# Shaping an antibody Fv against a Microbacteriaceae DNA-binding protein

Target sequence: MSTTVTLDRLTYPVTEVIRISGLSRSEVYRRVKTGDLDSIRVGAKSGKIAVPAAALAKLLNGTTND

Starting Fv: VH: QVQLQESGPGLVKPSETLSLTCTVSGGSHSISNLYLGWIRQPPGKGLEWIGSIAGLDNTNYNPSLKSRVTISVDTSKNQFSLKMNSMTAADTAVYYCARGMLVLVFSDGMQLSFALQYWGQGTLVTVSS VL: QSALTQPPSVSGAPGQRVAISCTGSSADSGDDLVAHWYQQLPRTAPKLLIYGNSNRASGVPDRFSGSQSGTSASLVITGLQPEDEADYFCQSDLGGGTILVFGTGTKVTVL

In silico complex, binder last:
């Protein structure tokens, strides 16, 4: 038994993670801060936070090992 | 509608370098956030993955071709390119560009895979003197 | 280098069922295969048919189905029709998605 998630982009900005996951902005940033949601910075040192597709897929699937 | 179109020469001399470009259009996403690949098919033969680029500079190549292949992206033109050095008759093939979709399968763990959702029409490259 | 093994050809009469196997050999025994399937009609580009072992791509008729068990995957065509005569390729990944590998290809002939 398996579940499949498909994503068409490599990374997702936090605004899209909020919209797709249904979590609040505060909750998404909290998980980023604690490391419970993997993230990267896009661009220079002050670049925006983006969430890799694999991390978003884990969040949507609800696994405890993300 | 997402469309991919290969362009480049149809004839290449032995020992010379093949240079192909693929224009990606019809989508709403920046090419720098996509999985893009090159695949070839010798006449009457199967499909061979040449390589892929994920984003701007995350490239992976078929180990049997790696020494002579380079894939790059030009975001200003919505294009990505293939260069293949030292062409021989064995490199005669139809060359396709493709755009991938991430497929994540959850069972006892997570498996990440790429499926090639969109393909160009292909361009025949013949290596002949 | 690794390849996914497929039978070179299979055939069936209209209305019959055909199955195409796709078998990987992996240095990591026990890894479950994630297979995608492509249909290539004569003189055309491949078209994604099945992804993630069993999911039909948009517009693909439900007579096409896919399954997986261990290091093998299968594409099944039921109610075989003349337009299904084509080459079929499976595809998977090595190294956690870093290297793509195609199957050897199967020609389906409708008798």

The target is a DNA-binding protein from Microbacteriaceae, or possibly one domain of it. The site comprises its N-terminal residues M1 to T11, including a strand from T3 to L7, and a helical face bearing A53, A54, A57, K58 and N61. Antibody residues are marked HC (heavy chain) or LC (light chain) and numbered sequentially along each chain; unmarked residues belong to the target.

In the starting design, CDR-H3 runs along the strand, with HC L102, HC L104 and HC F106 making backbone hydrogen bonds to L7, V5 and T3. CDR-H1 meets D8 to T11, and the light chain rests on T4 and T6.

All structures and effects described here come from computation, not experiment. Each mutant is compared with the template, the best design up to that point.

## 1. HC V103S and LC G52S

The HC V103S, LC G52S mutant is predicted to bind about as strongly as the template, which stays in place. HC 103 only grazes T4 to T6, and LC 52 only grazes T4, before and after. LC N55 loses its hold on T4, but small polar residues seem tolerable at these two lightly engaged positions.

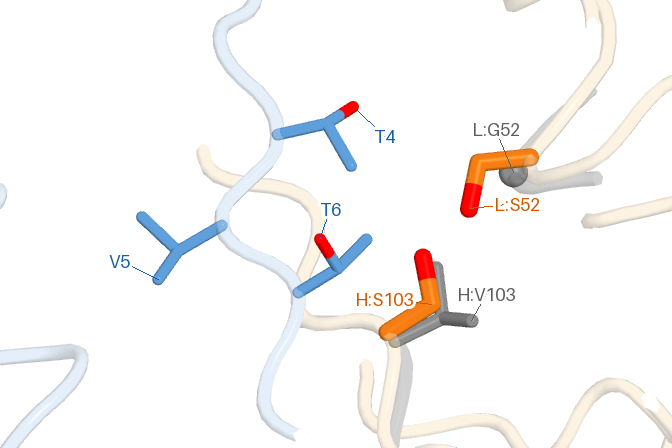
HC V103S and LC G52S beside T4, V5 and T6, with old side chains gray, new ones orange and target residues blue. In every panel, a dashed line is a polar contact in that particular model; the text follows the consensus of the predictions, so the two can differ.

## 2. HC N33D and LC Y51S

If HC N33D and LC Y51S are made, the Fv is predicted to bind worse, so neither is kept. The aspartate in CDR-H1 gains a salt bridge to R9 but drops a side-chain hydrogen bond to the L10 backbone. Serine at framework position LC 51 is too short to cover T6 as tyrosine does. Either loss may outweigh the new charge pair.

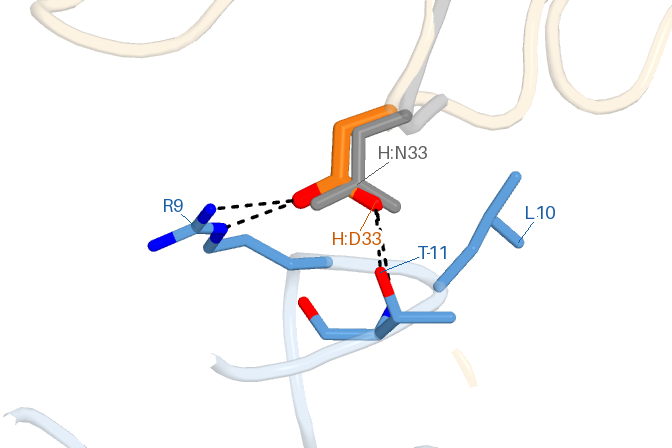
HC N33D with target R9, L10 and T11.

## 3. HC S107H and LC N55S

I'd call HC S107H with LC N55S about neutral for predicted binding, and the template stands. Histidine lies against S2 just as serine does. In CDR-L2, the shorter LC S55 gives up asparagine's hydrogen bond and packing with T4, which suggests that these contacts are dispensable.

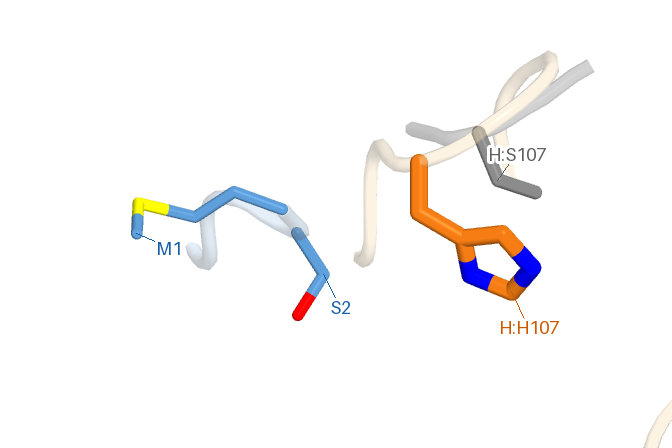
HC S107H near M1 and S2, with the old binder laid onto the new pose.

## 4. HC L34M and HC F106Y

When it comes to HC L34M and HC F106Y, modelled binding gets far worse, and both are dropped. Position HC 34 hardly meets the target with either residue. HC F106, however, nestles among V5, A57, K58 and N61. Tyrosine keeps the backbone bond to T3 and adds a hydrogen bond to the K58 backbone, but packs only on N61. Its hydroxyl may pull the ring out of place, although the methionine could also contribute.

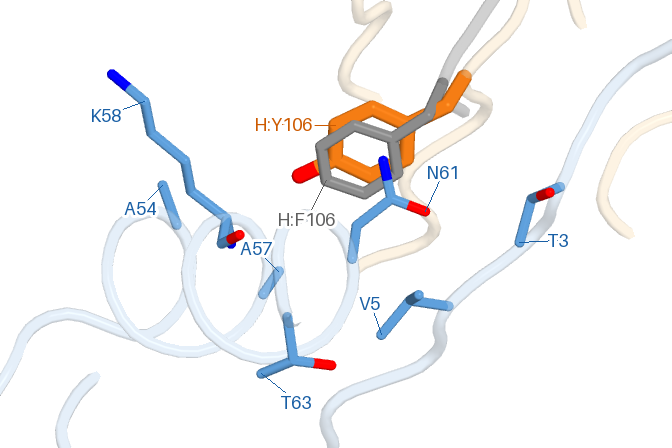
HC F106Y among T3, V5, A54, A57, K58, N61 and T63.

## 5. HC G55R and HC L104I

Predicted affinity following HC G55R and HC L104I turns out essentially unchanged, as does the template. The arginine in CDR-H2 leans on L10, which glycine only brushes. Isoleucine keeps the backbone bond to V5 and the contact with A57, while exchanging A54 for V5 and L7. One hydrophobic arrangement apparently substitutes for another.

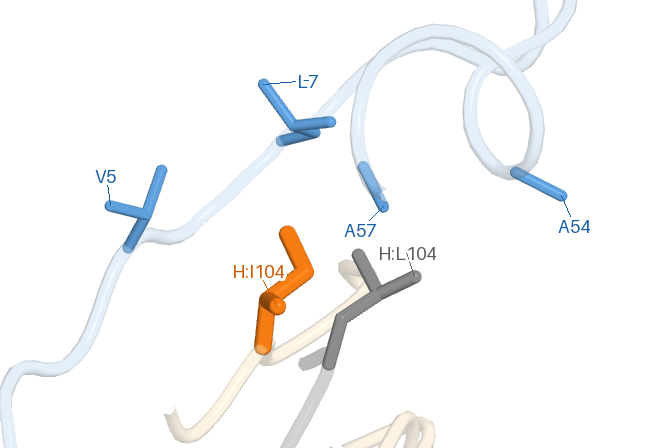
HC L104I between V5, L7, A54 and A57.

## 6. HC H29Q and HC Y35W

Through HC H29Q and HC Y35W, the Fv's predicted affinity rises, and this mutant becomes the template. Glutamine still lies against R9 but lacks histidine's hydrogen bond to D8. Tryptophan, like tyrosine, scarcely reaches L10. These direct contacts do not explain the gain. It may come from CDR-H3, which shifts away from some helix contacts as HC M101, HC L102 and HC L104 settle onto D8, L7 and V5.

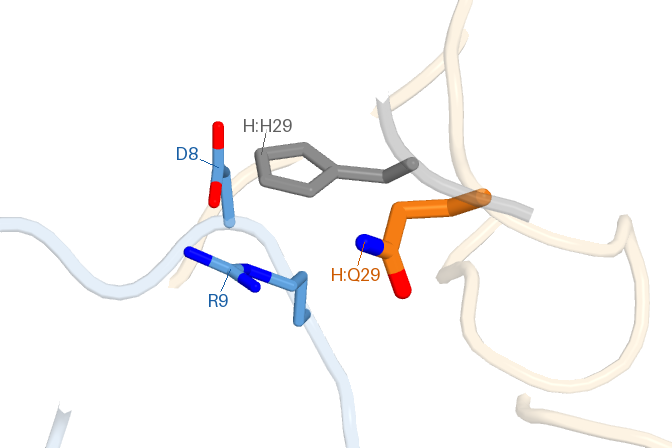
HC H29Q beside D8 and R9.

## 7. HC N33D and HC A54L

The HC N33D, HC A54L mutant is predicted to bind less strongly and is set aside. Aspartate preserves the hydrogen bonds to L10 and T11, this time without a salt bridge to R9, and leucine rests on L10 as alanine does. Elsewhere, the template's salt bridge from HC R99 to D8 disappears. A negative charge near D8 could be unwelcome, which would fit mutant 2, but neither mutant tests the aspartate alone.

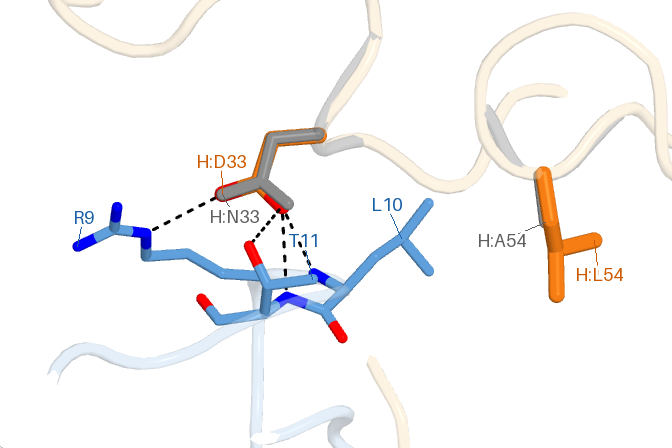
HC N33D and HC A54L around R9, L10 and T11.

## 8. HC N33L and HC L104M

With HC N33L and HC L104M, the Fv is expected to bind about equally well, so the template is retained. Leucine keeps the backbone pairing with L10 and packs against R9, but cannot make asparagine's side-chain hydrogen bonds to L10 and T11. Methionine holds A57 while releasing side-chain contact with V5 and L7. HC F106 gains packing on A57 and K58, which may compensate. The asparagine's polar network appears replaceable.

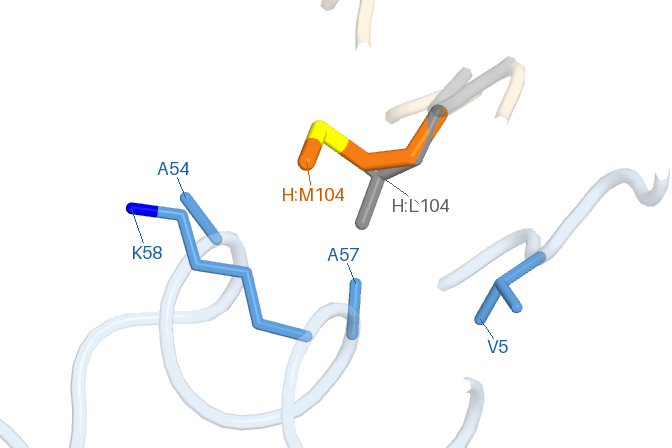
HC L104M near V5, A54, A57 and K58, with the old binder superposed on the new pose.

## 9. HC R99H and HC M110V

I'd call HC R99H with HC M110V a heavy loser for predicted binding, and neither carries forward. Histidine, shorter than arginine and mostly uncharged, replaces the D8 salt bridge with a hydrogen bond to its backbone. Valine keeps methionine's contact with N61 but no longer reaches A57. Both ends of CDR-H3 thus lose some grip, and their shares cannot be separated.

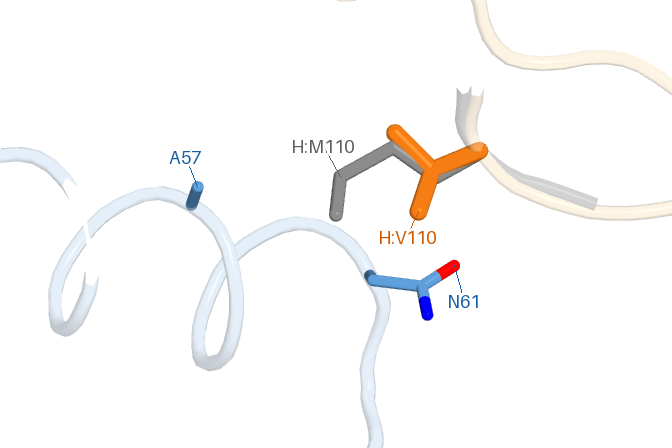
HC M110V facing A57 and N61.

## 10. LC G52Q and LC N55L

As for LC G52Q with LC N55L, computed binding gets much worse, and the template stays. Glutamine finds no lasting contact, leucine packs on T4 without asparagine's hydrogen bond, and LC Y51 slips off T4. Since mutants 1 and 3 tolerate losing that bond, a likelier cause is that the larger or less polar residues disturb how CDR-L2 sits.

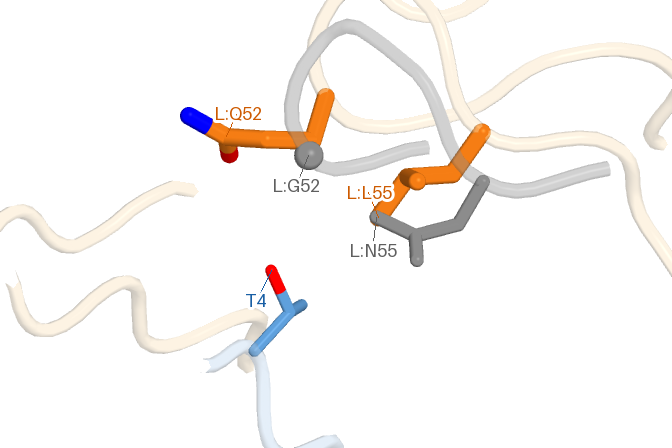
LC N55L and LC G52Q near T4.

## 11. HC G55R and LC G52Y

Modelled affinity following HC G55R and LC G52Y turns out lower, so both are discarded. Each replaces glycine with a large residue that only skims the target: arginine at L10, T11 and I40, tyrosine at S2 and T4. CDR-H3 loses packing on T3, V5 and D8. The arginine is tolerated in mutant 5, so suspicion falls on bulk at LC 52, consistent with mutants 1 and 10.

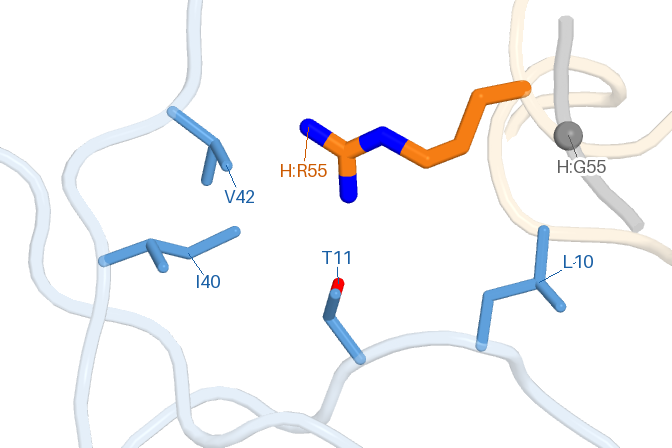
HC G55R near L10, T11, I40 and V42.

## 12. LC Y51L and LC T98K

With LC Y51L and LC T98K, the Fv's expected affinity rises, and both enter the template. Leucine touches T4 and T6 more lightly than tyrosine, and LC N55 loses its hydrogen bond to T4. Position LC 98, in CDR-L3, makes no stable target contact as either residue. The contacts do not account for the improvement.

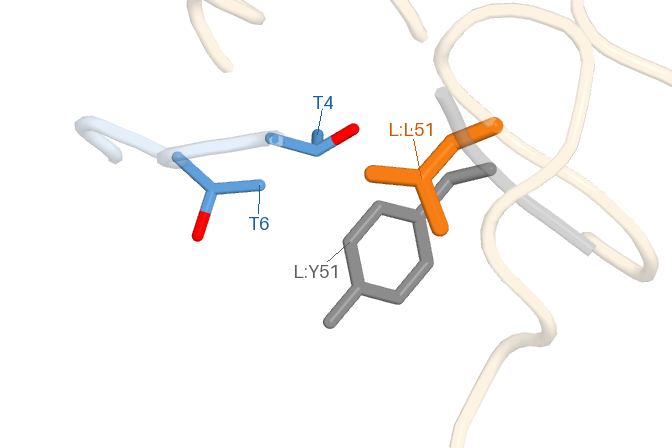
LC Y51L beside T4 and T6.

## 13. HC Q29H and HC S30P

The HC Q29H, HC S30P mutant is expected to bind about as strongly, leaving the template as it is. Histidine and glutamine both lie against R9, and HC 30 stays clear of the target. Restoring histidine at little apparent cost hints that tryptophan matters more in mutant 6, though the proline clouds the comparison.

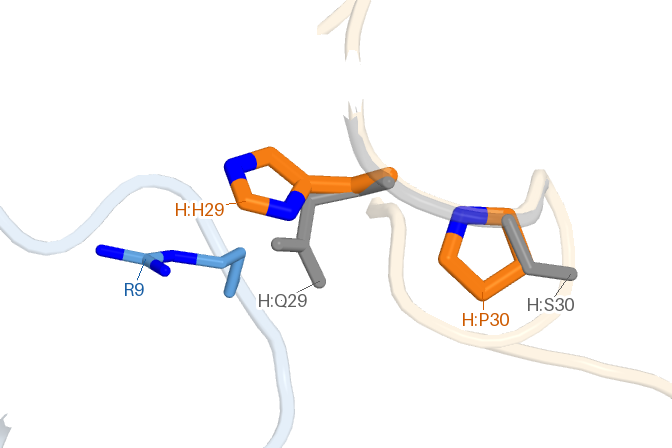
HC Q29H and HC S30P near R9.

## 14. HC N33S and HC L102V

If HC N33S and HC L102V are made, the Fv is predicted to bind worse, and they are not adopted. Serine trades the hydrogen bonds to T11 for one to R9. Valine keeps leucine's contacts with L7 and A53, yet HC R99 and HC M101 both let go of D8. Because mutant 8 manages without the T11 bonds, the loosening at D8 is the more plausible cause.

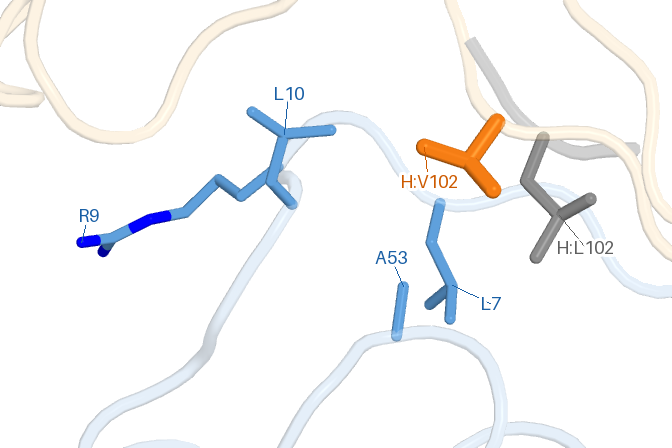
HC L102V among L7, R9, L10 and A53.

## 15. HC L34P and HC L102F

I'd call HC L34P with HC L102F a severe loser for predicted binding, and the template is kept. The complex cannot be modelled with confidence, so the new contacts are unknown. Proline may distort the backbone next to HC N33, which pairs with L10, or phenylalanine may overfill the space leucine occupies against L7 and A53.

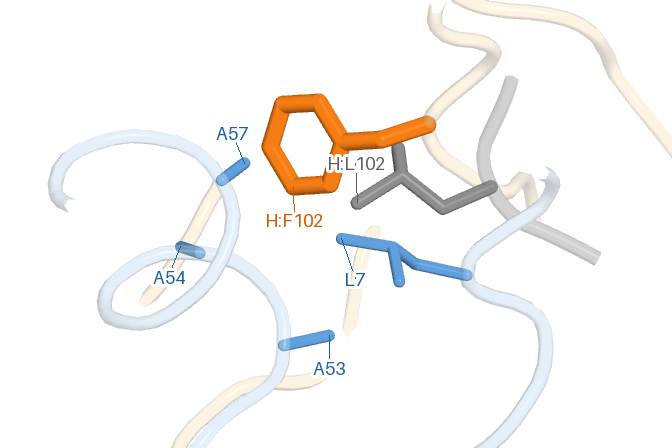
HC L102F with L7, A53, A54 and A57.

## 16. HC L34K and HC M110D

Turning to HC L34K and HC M110D, modelled binding gets worse, and both are left behind. Lysine forms a salt bridge and a hydrogen bond with D8, which leucine hardly touches. Aspartate pairs with K58 but forfeits methionine's packing on A57 and N61. CDR-H3 also loses packing on V5, L7 and D8. Exposed charge pairs compete with water and may not repay such losses.

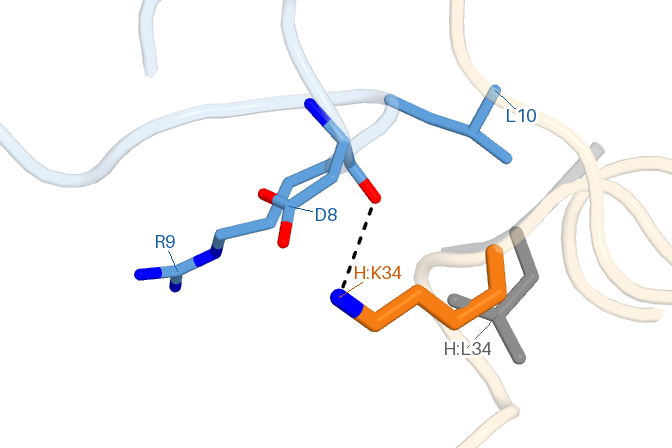
HC L34K beside D8, R9 and L10.

## 17. HC L104F and LC S54T

Predicted affinity following HC L104F and LC S54T turns out higher, making this the new template. Phenylalanine keeps the backbone bond to V5, but its side chain shifts from V5 and L7 to cover A53, A54 and A57. These small alanines offer a shallow, nonpolar surface suited to a ring. HC M101, HC L102 and HC V103 gain packing on L7, L10 and T6. LC 54 merely loses a faint touch on S2, so the phenylalanine is the likelier contributor.

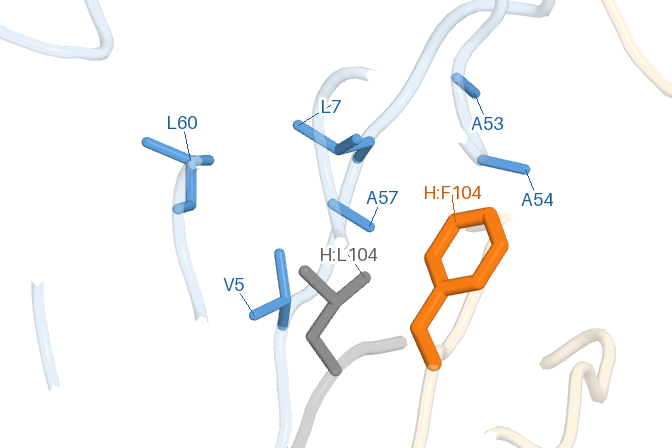
HC L104F among V5, L7, A53, A54, A57 and L60.

## 18. HC F104V and HC F106N

Through HC F104V and HC F106N, the Fv's computed affinity falls, so the template keeps both rings. The backbone bonds to V5 and T3 survive. Valine, however, packs only on V5 and A57, and asparagine abandons all packing on V5, A57, K58 and N61. Strand pairing alone seems unable to replace coverage of the helix.

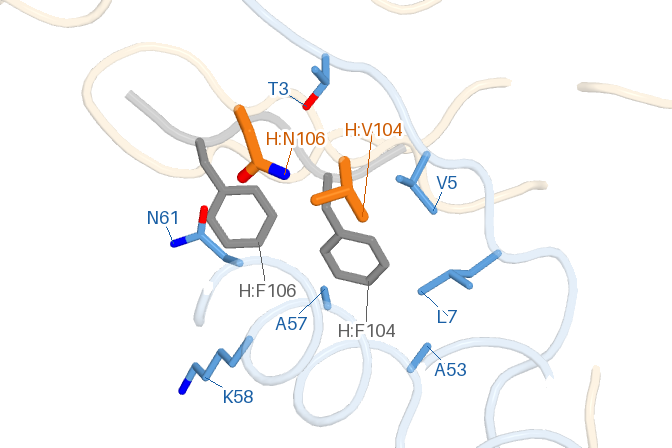
HC F104V and HC F106N with T3, V5, L7, A53, A57, K58 and N61.

## The resulting design

Mutant 17 is the best design overall: VH: QVQLQESGPGLVKPSETLSLTCTVSGGSQSISNLWLGWIRQPPGKGLEWIGSIAGLDNTNYNPSLKSRVTISVDTSKNQFSLKMNSMTAADTAVYYCARGMLVFVFSDGMQLSFALQYWGQGTLVTVSS VL: QSALTQPPSVSGAPGQRVAISCTGSSADSGDDLVAHWYQQLPRTAPKLLILGNTNRASGVPDRFSGSQSGTSASLVITGLQPEDEADYFCQSDLGGGKILVFGTGTKVTVL

It carries HC H29Q, HC Y35W, HC L104F, LC Y51L, LC S54T and LC T98K. It is predicted to bind far better than the starting Fv, and its interface is modelled with confidence.

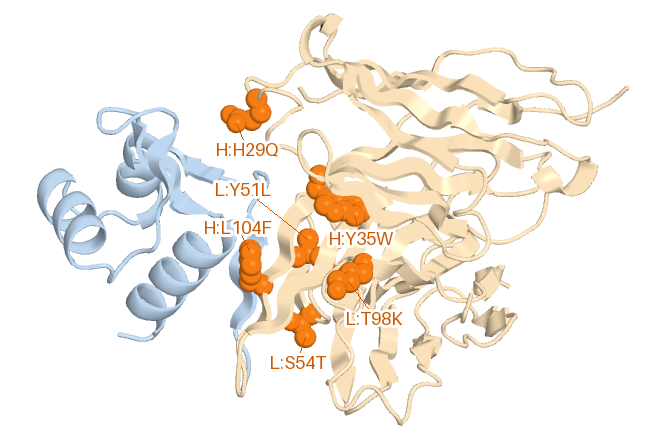
The whole final complex, with the target pale blue, the binder pale orange and side chains that differ from the start as orange spheres.

## What this target wants

The predictions favor a CDR-H3 that pairs its backbone with T3, V5 and L7 while covering the adjacent helix with hydrophobic side chains. That means phenylalanine at HC 104 over the alanines, phenylalanine at HC 106 between V5 and the helix, leucine at HC 102 and methionine at HC 110. They also favor arginine at HC 99 opposite D8, and backbone pairing from HC 33 to L10, where asparagine or leucine serves. At the edge, leucine suits LC 51 beside T6, and LC 52 appears best kept small.

The modelled results argue against polar groups at HC 106, aspartate or serine at HC 33, replacing leucine at HC 34, and trading hydrophobic packing for new salt bridges. Because every mutant carries two changes, these single-position preferences remain inferences.